A tyrosine on a β-strand, with glutamates and arginines nearby, anchored the binding site on Immunity protein 35 from Actinomycetota, the target of this minibinder. All structures and binding effects described here were computed rather than measured.

Target sequence (possibly a single domain): MNVAELRALFDAEGVDPDSYWLDGGLPTEAYVLERRASGWAVYYSERGQRSGEMRFETEGEACDRLRAMVLRDSSTRRRR

Starting binder: GEIEEEVERHLSELFDLIEAKDAEEFERHLRRYVRKYRRYFRRDPRRREKVMRRFRRLYNAFRSQGIELENLEGEFDQ

Co-folded model of the target and the binder:
């Protein structure tokens, strides 16, 4: 799975776009995917801090982990 | 106000426990804080939901690292 596929999956699943960020950094209250010089990182970001950071060698591994992390959290779904 | 500052301190404590990989203390503190604020905001469901979401996000972040935590999902939705 790559970043474009992951974004399309989140849209199809009704994930609130404010709950995740695929371009790294320190967004407010979001699960983040960040490309690093050597590999990828996945973490939760709030108040300028990273929490629960995990590192992966490949884009596919990182995308799979972010997918699982976001979908596991029911608060990431848009309410009807 | 004072309650918002207290919430921030408790979130910071949980962040530190995640960094220390202290699952037992994390669970004990998280359960205590969630129960406290669920009762405190019982007549303000919008603020309760916002506060619970922040605690849930830290819980989800910690368990995603492969750490075995108790299933506390039910605590956030009551």
């Amino acid at each position: 799975m790559n970043v474009a596929e992951l974004r399309a999956l989140f849209d199809a699943e009704g994930v609130d776009p404010d709950s995740y960020w695929l371009d790294g950094g320190l967004p407010t209250e979001a699960y983040v995917l960040e490309r690093r010089a050597s590999g990828w990182a996945v973490y939760y970001s709030e108040r300028g801090q990273r929490s629960g950071e995990m590192r992966f060698e490949t884009e596919g591994e990182a995308c799979d982990r972010l997918r699982a992390m976001v979908l596991r959290d029911s608060s990431t779904r848009r309410r009807r | 106000g004072e309650i918002e500052e207290e919430v921030e301190r408790h979130l910071s404590e949980l962040f530190d426990l995640i960094e220390a990989k202290d699952a037992e203390e994390f669970e004990r503190h998280l359960r205590r804080y969630v129960r406290k604020y669920r009762r405190y905001f019982r007549r303000d469901p919008r603020r309760r939901e916002k506060v619970m979401r922040r605690f849930r996000r830290l819980y989800n972040a910690f368990r995603s690292q492969g750490i075995e935590l108790e299933n506390l999902e039910g605590e956030f939705d009551q």

That tyrosine, target Tyr44, lay against binder Arg57 and Leu58. The binder's third helix supplied most contacts, while its first helix reached target residues 47–51. Each mutant was compared with the parent, the best design up to that point.

Glu6→Gln with Ala61→Thr gave much lower predicted affinity and no reliable binding pose. Glu6 had no consistent target contact, whereas Ala61, in helix 3, grazed target Tyr44, Ser51, Gly52 and Met69. A branched threonine may have crowded this space, although the pair left the cause open.

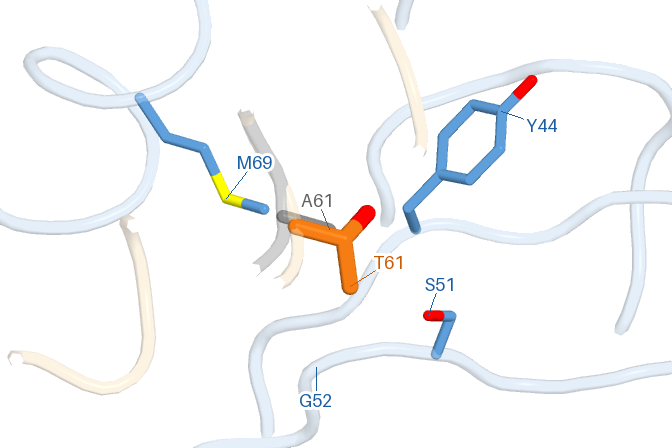
Ala61→Thr overlaid on the parent's pose near target Tyr44, Ser51, Gly52 and Met69, with the old side chain gray, the new one orange and target residues blue. Dashes in these pictures mark polar contacts in a single prediction; the text counts only contacts that most of the models share.

Leu11→Ile sharply lowered predicted affinity, leaving the pose uncertain. This helix 1 leucine had only brushed target Glu46, so contacts explained little. Isoleucine branches closer to the backbone and may have disturbed helix packing.

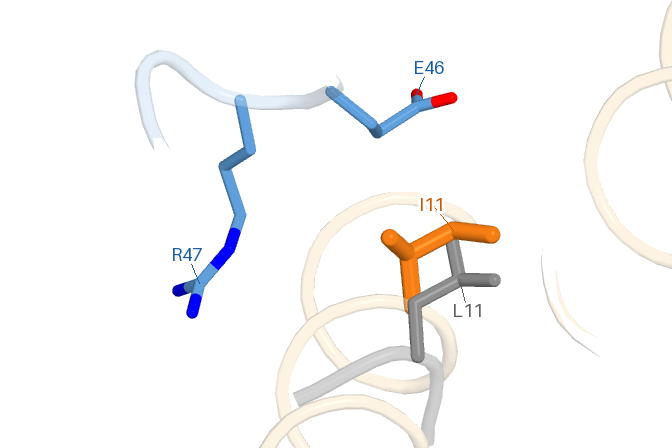
Leu11→Ile beside target Glu46 and Arg47.

For Phe15→Ile with Ala61→Thr, predicted affinity was far lower, and no dependable pose emerged. The mutant removed a helix 1 ring that had rested on target Gln49, Arg50 and Ser51 while again enlarging position 61. Either change could have contributed.

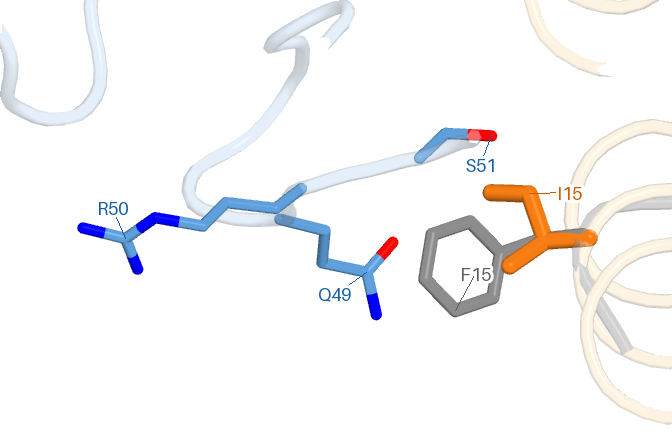
Phe15→Ile overlaid on the parent's pose near target Gln49, Arg50 and Ser51.

Ile18→Leu with Asn60→Phe produced much lower predicted affinity and an unresolved pose. Ile18 had skimmed target Ser51 and Gly52. Asn60 had hydrogen-bonded to target Tyr31 and the Met69 backbone, which phenylalanine's side chain cannot do, suggesting one cause.

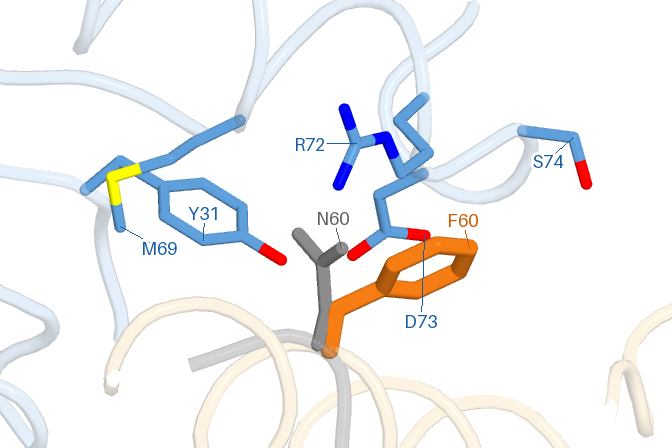
Asn60→Phe among target Tyr31, Met69, Arg72, Asp73 and Ser74.

Predicted affinity with Glu8→Leu and Arg54→Ala was far lower, with no trustworthy pose. Glu8 had formed a salt bridge with target Arg47, and Arg54 one with target Glu46. Losing both probably outweighed any relief of repulsion between Arg54 and target Arg47.

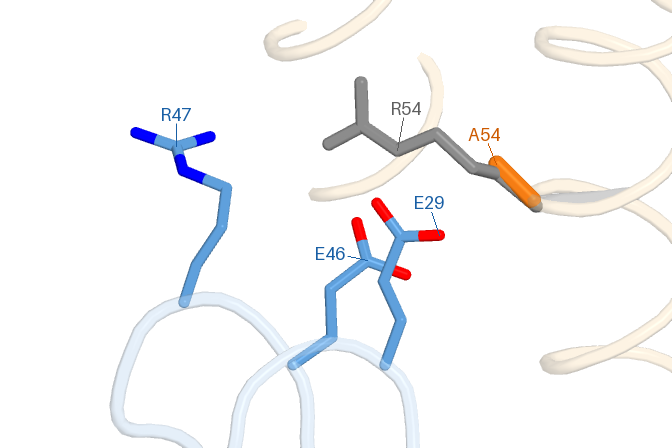
Arg54→Ala overlaid on the parent's pose near target Glu29, Glu46 and Arg47.

Glu8→Lys with Leu58→Glu also left predicted affinity much lower and the pose in doubt. Lysine reversed the charge facing target Arg47, while glutamate replaced a hydrophobic contact with target Tyr44. Both were plausible liabilities.

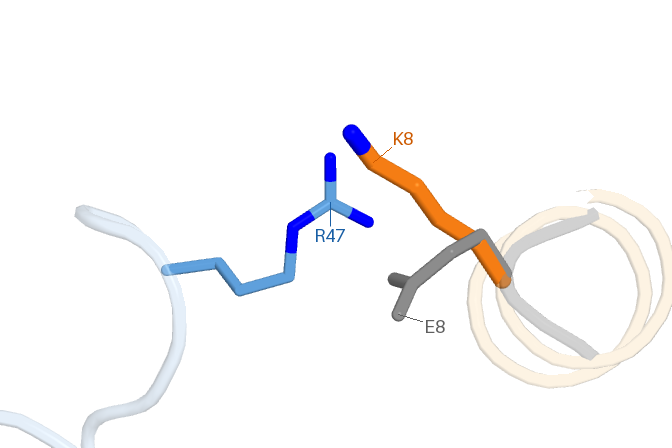
Glu8→Lys overlaid on the parent's pose near target Arg47.

Binder Arg47→Lys with Lys50→His gave higher predicted affinity, and this mutant became the parent. Neither original helix 3 residue had engaged the target consistently, nor did Lys47. His50, however, lay against target Glu29 and hydrogen-bonded to it, a likely but unisolated source of the gain.

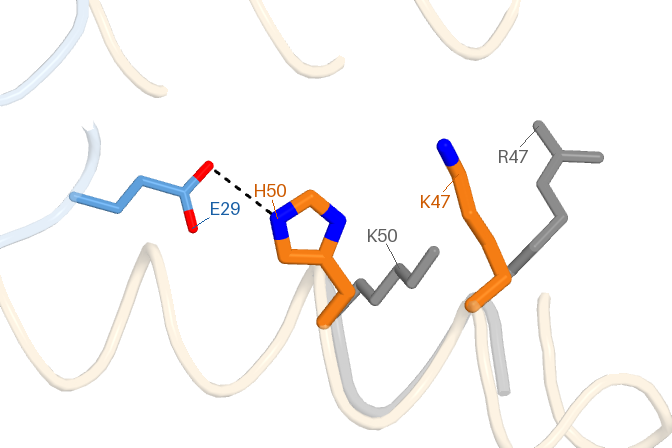
Lys50→His and binder Arg47→Lys, with target Glu29.

Ser12→Asp resulted in much lower predicted affinity, without a credible pose. This helix 1 serine had only lightly contacted target Arg47. An acid might have been expected to suit that neighbor, so the contacts did not explain the loss.

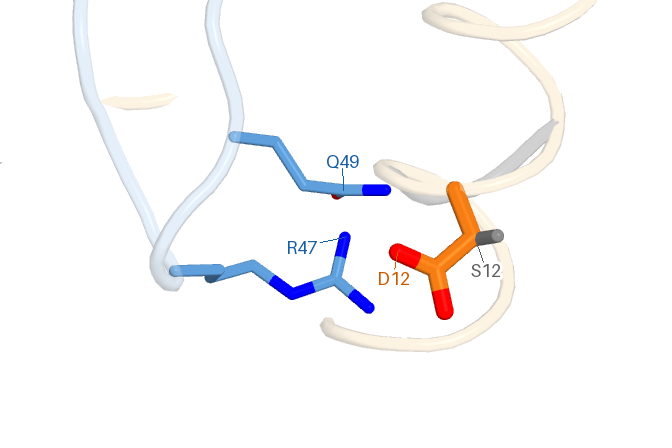
Ser12→Asp overlaid on the parent's pose near target Arg47 and Gln49.

With Phe15→Ile and Ser64→Thr, predicted affinity was lower. Ile15 retained only Gln49 of the ring's three target partners. Thr64, in helix 3, still lay against target Met54 and Met69, but the backbone hydrogen bond to target Arg65 disappeared. The two effects could not be separated.

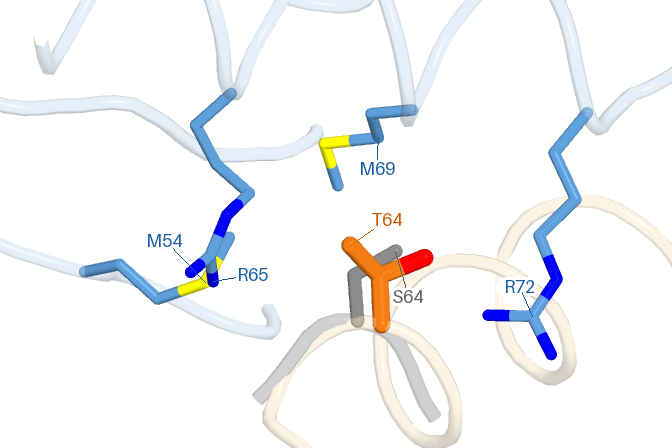
Ser64→Thr among target Met54, Arg65, Met69 and Arg72.

Ser12→Asp with Ala61→Thr yielded far lower predicted affinity and an indeterminate pose. Both replaced small residues making slight contacts, near target Arg47 and Tyr44 respectively. Aspartate alone had already been unfavorable in this parent, so the result said little about threonine.

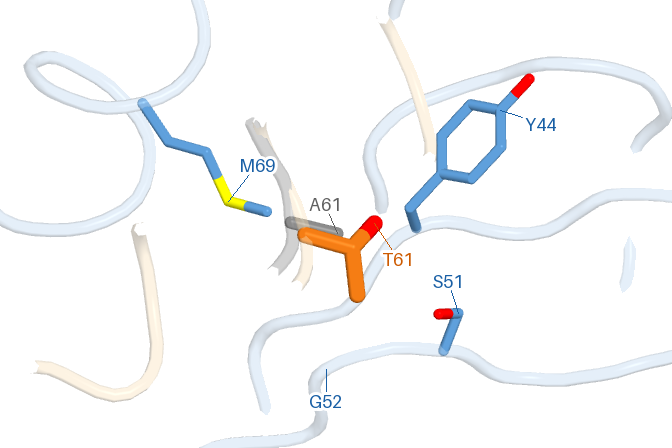
Ala61→Thr overlaid on the parent's pose near target Tyr44, Ser51, Gly52 and Met69.

Phe15→Ile with Asp16→Arg raised predicted affinity, and both were carried forward. Ile15 now met target Glu46, Gln49 and Ser51, giving up Arg50, while binder Arg57 lost its hydrogen bond to the target Glu29 backbone. Position 16 had no lasting contact before or after, so any effect there was probably indirect. Evidently the aromatic ring was dispensable, although neither substitution could be credited alone.

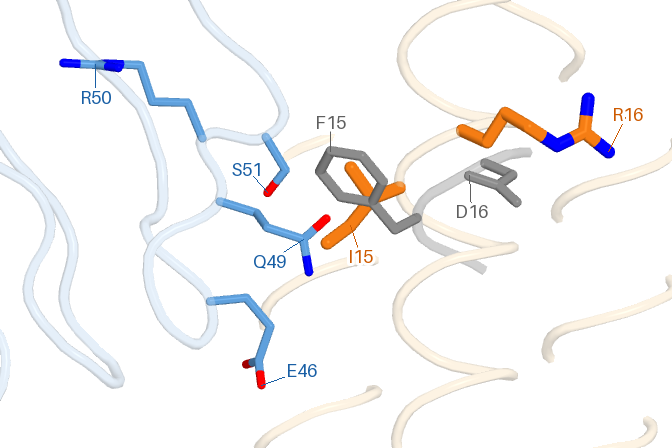
Phe15→Ile and Asp16→Arg, with target Glu46, Gln49, Arg50 and Ser51.

Ser12→Asp, made in this new parent, gave higher predicted affinity and was retained. Serine's hydrogen bond to target Gln49 gave way to a salt bridge with target Arg47. Binder Arg57 also gained a salt bridge to target Glu29, as Arg54 lost its own and His50 lost its packing there. The reversal from the earlier result suggested that aspartate depended on Ile15, Arg16 or both; replacing Asp16 may have removed repulsion one helical turn away.

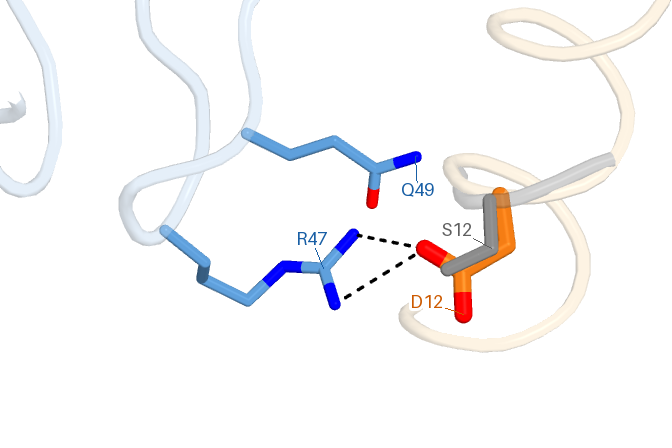
Ser12→Asp beside target Arg47 and Gln49.

Glu6→Gln left predicted affinity essentially unchanged and was not adopted. Neither residue made a persistent target contact, consistent with this helix 1 charge mattering little.

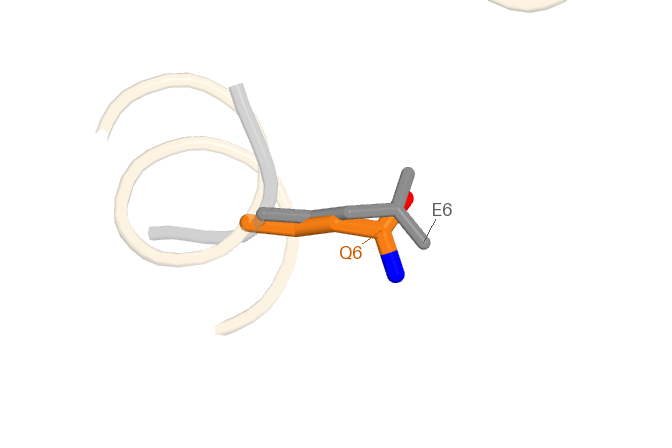
Glu6→Gln, with no target residue close enough to be drawn.

Predicted affinity with Asp12→Glu and Ile67→Val was about the same, so the parent stood. The longer acid kept the salt bridge to target Arg47 and added packing, while loop position 67 remained out of contact. At target Glu29, salt bridges from Arg53 and Arg57 were exchanged for one from Arg54, and His50 packing returned. Either acid thus appeared suitable at position 12.

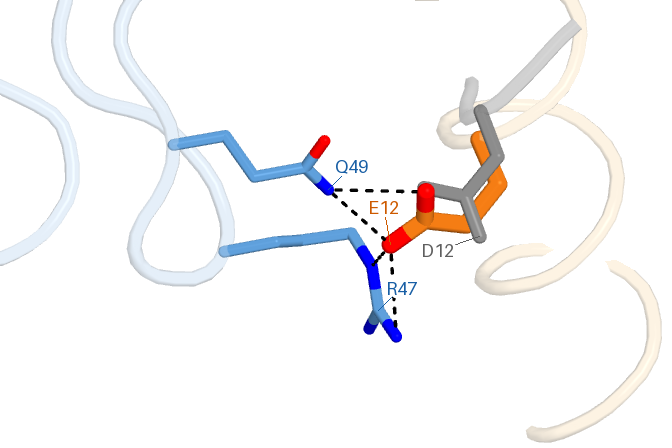
Asp12→Glu beside target Arg47 and Gln49.

Arg63→Lys with Gln65→Arg led to much lower predicted affinity. Arg63 had lain against target Arg72 despite their like charges, as flat guanidinium groups can, and lysine lost this contact. Binder Arg65 preserved glutamine's contacts with target Gly52, Glu53 and Met54. Elsewhere, Glu19 gained a hydrogen bond to the Gly52 backbone, and Arg54 replaced Arg57 in the Glu29 salt bridge. The lost arginine pairing was a possible cause, as was the added charge at position 65.

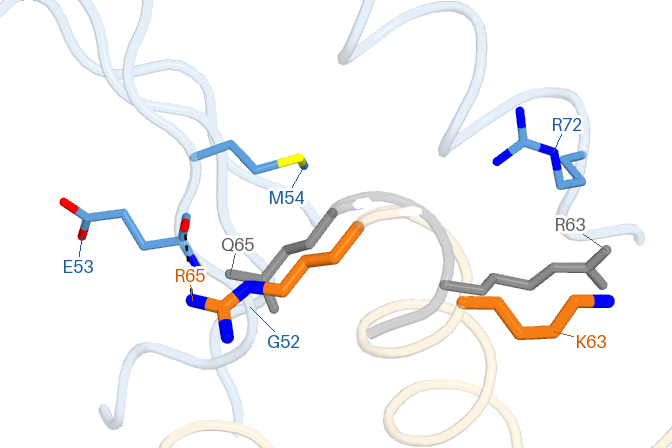
Gln65→Arg and Arg63→Lys, with target Gly52, Glu53, Met54 and Arg72.

Ala61→Thr alone made predicted affinity far lower, and no convincing pose remained. This isolated a substitution shared by three earlier mutants with the same outcome. Alanine's light contacts with target Tyr44, Ser51, Gly52 and Met69 probably reflected a close fit with little spare room.

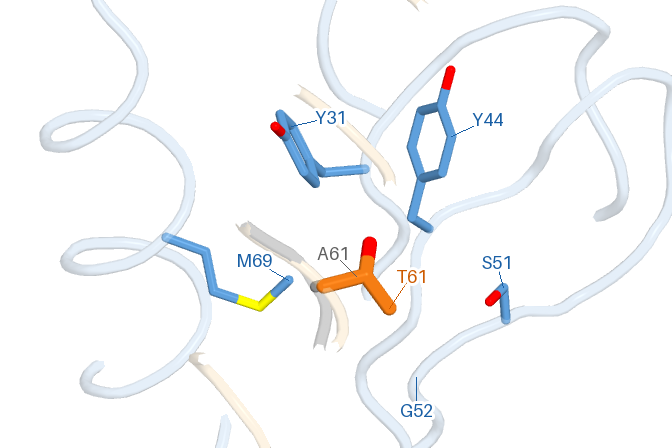
Ala61→Thr overlaid on the parent's pose near target Tyr31, Tyr44, Ser51, Gly52 and Met69.

For Asp12→Tyr with Arg63→Gln, predicted affinity was much lower. Tyrosine lay against target Arg47 and Gln49 but forfeited the salt bridge, while glutamine traded packing against target Arg72 for a hydrogen bond. Arg54 again replaced Arg57 at target Glu29. Either lost interaction at the substituted positions could have mattered, and removing the like-charge pair did not compensate.

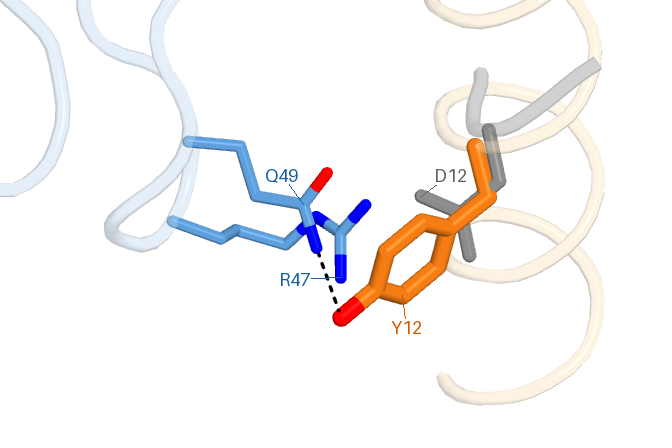
Asp12→Tyr beside target Arg47 and Gln49.

The best design overall combined Ser12→Asp, Phe15→Ile, Asp16→Arg, Arg47→Lys and Lys50→His. It had a confidently modelled interface and much higher predicted affinity than the starting binder.

Final binder: GEIEEEVERHLDELIRLIEAKDAEEFERHLRRYVRKYRRYFRRDPRKREHVMRRFRRLYNAFRSQGIELENLEGEFDQ

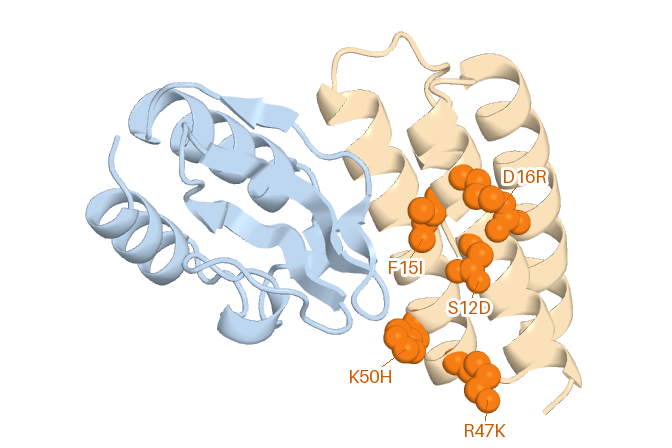
The final complex, with the target pale blue, the binder pale orange and side chains differing from the start as orange spheres.

The predictions favored a binder that matched the target's alternating charges. Acids at binder positions 8 and 12 faced target Arg47, although Asp12 helped only once Ile15 and Arg16 were present. Arg53, Arg54 and Arg57 engaged target Glu29, Glu46 and Asp73, with His50 adding a hydrogen bond to Glu29. Around the central Tyr44, the favored design kept hydrophobic Leu58 and small Ala61. Beyond them, Asn60 hydrogen-bonded to target Tyr31, Ser64 and Gln65 met the methionine patch, and Arg63 lay against target Arg72.

The clearest substitutions to avoid were threonine at position 61 and isoleucine at 11, each unfavorable alone despite the slight contacts there. Paired substitutions also argued, less directly, against removing the charges at 8 and 54, placing an acid at 58 or an aromatic ring at 60, and replacing Arg63 merely because it faced another arginine.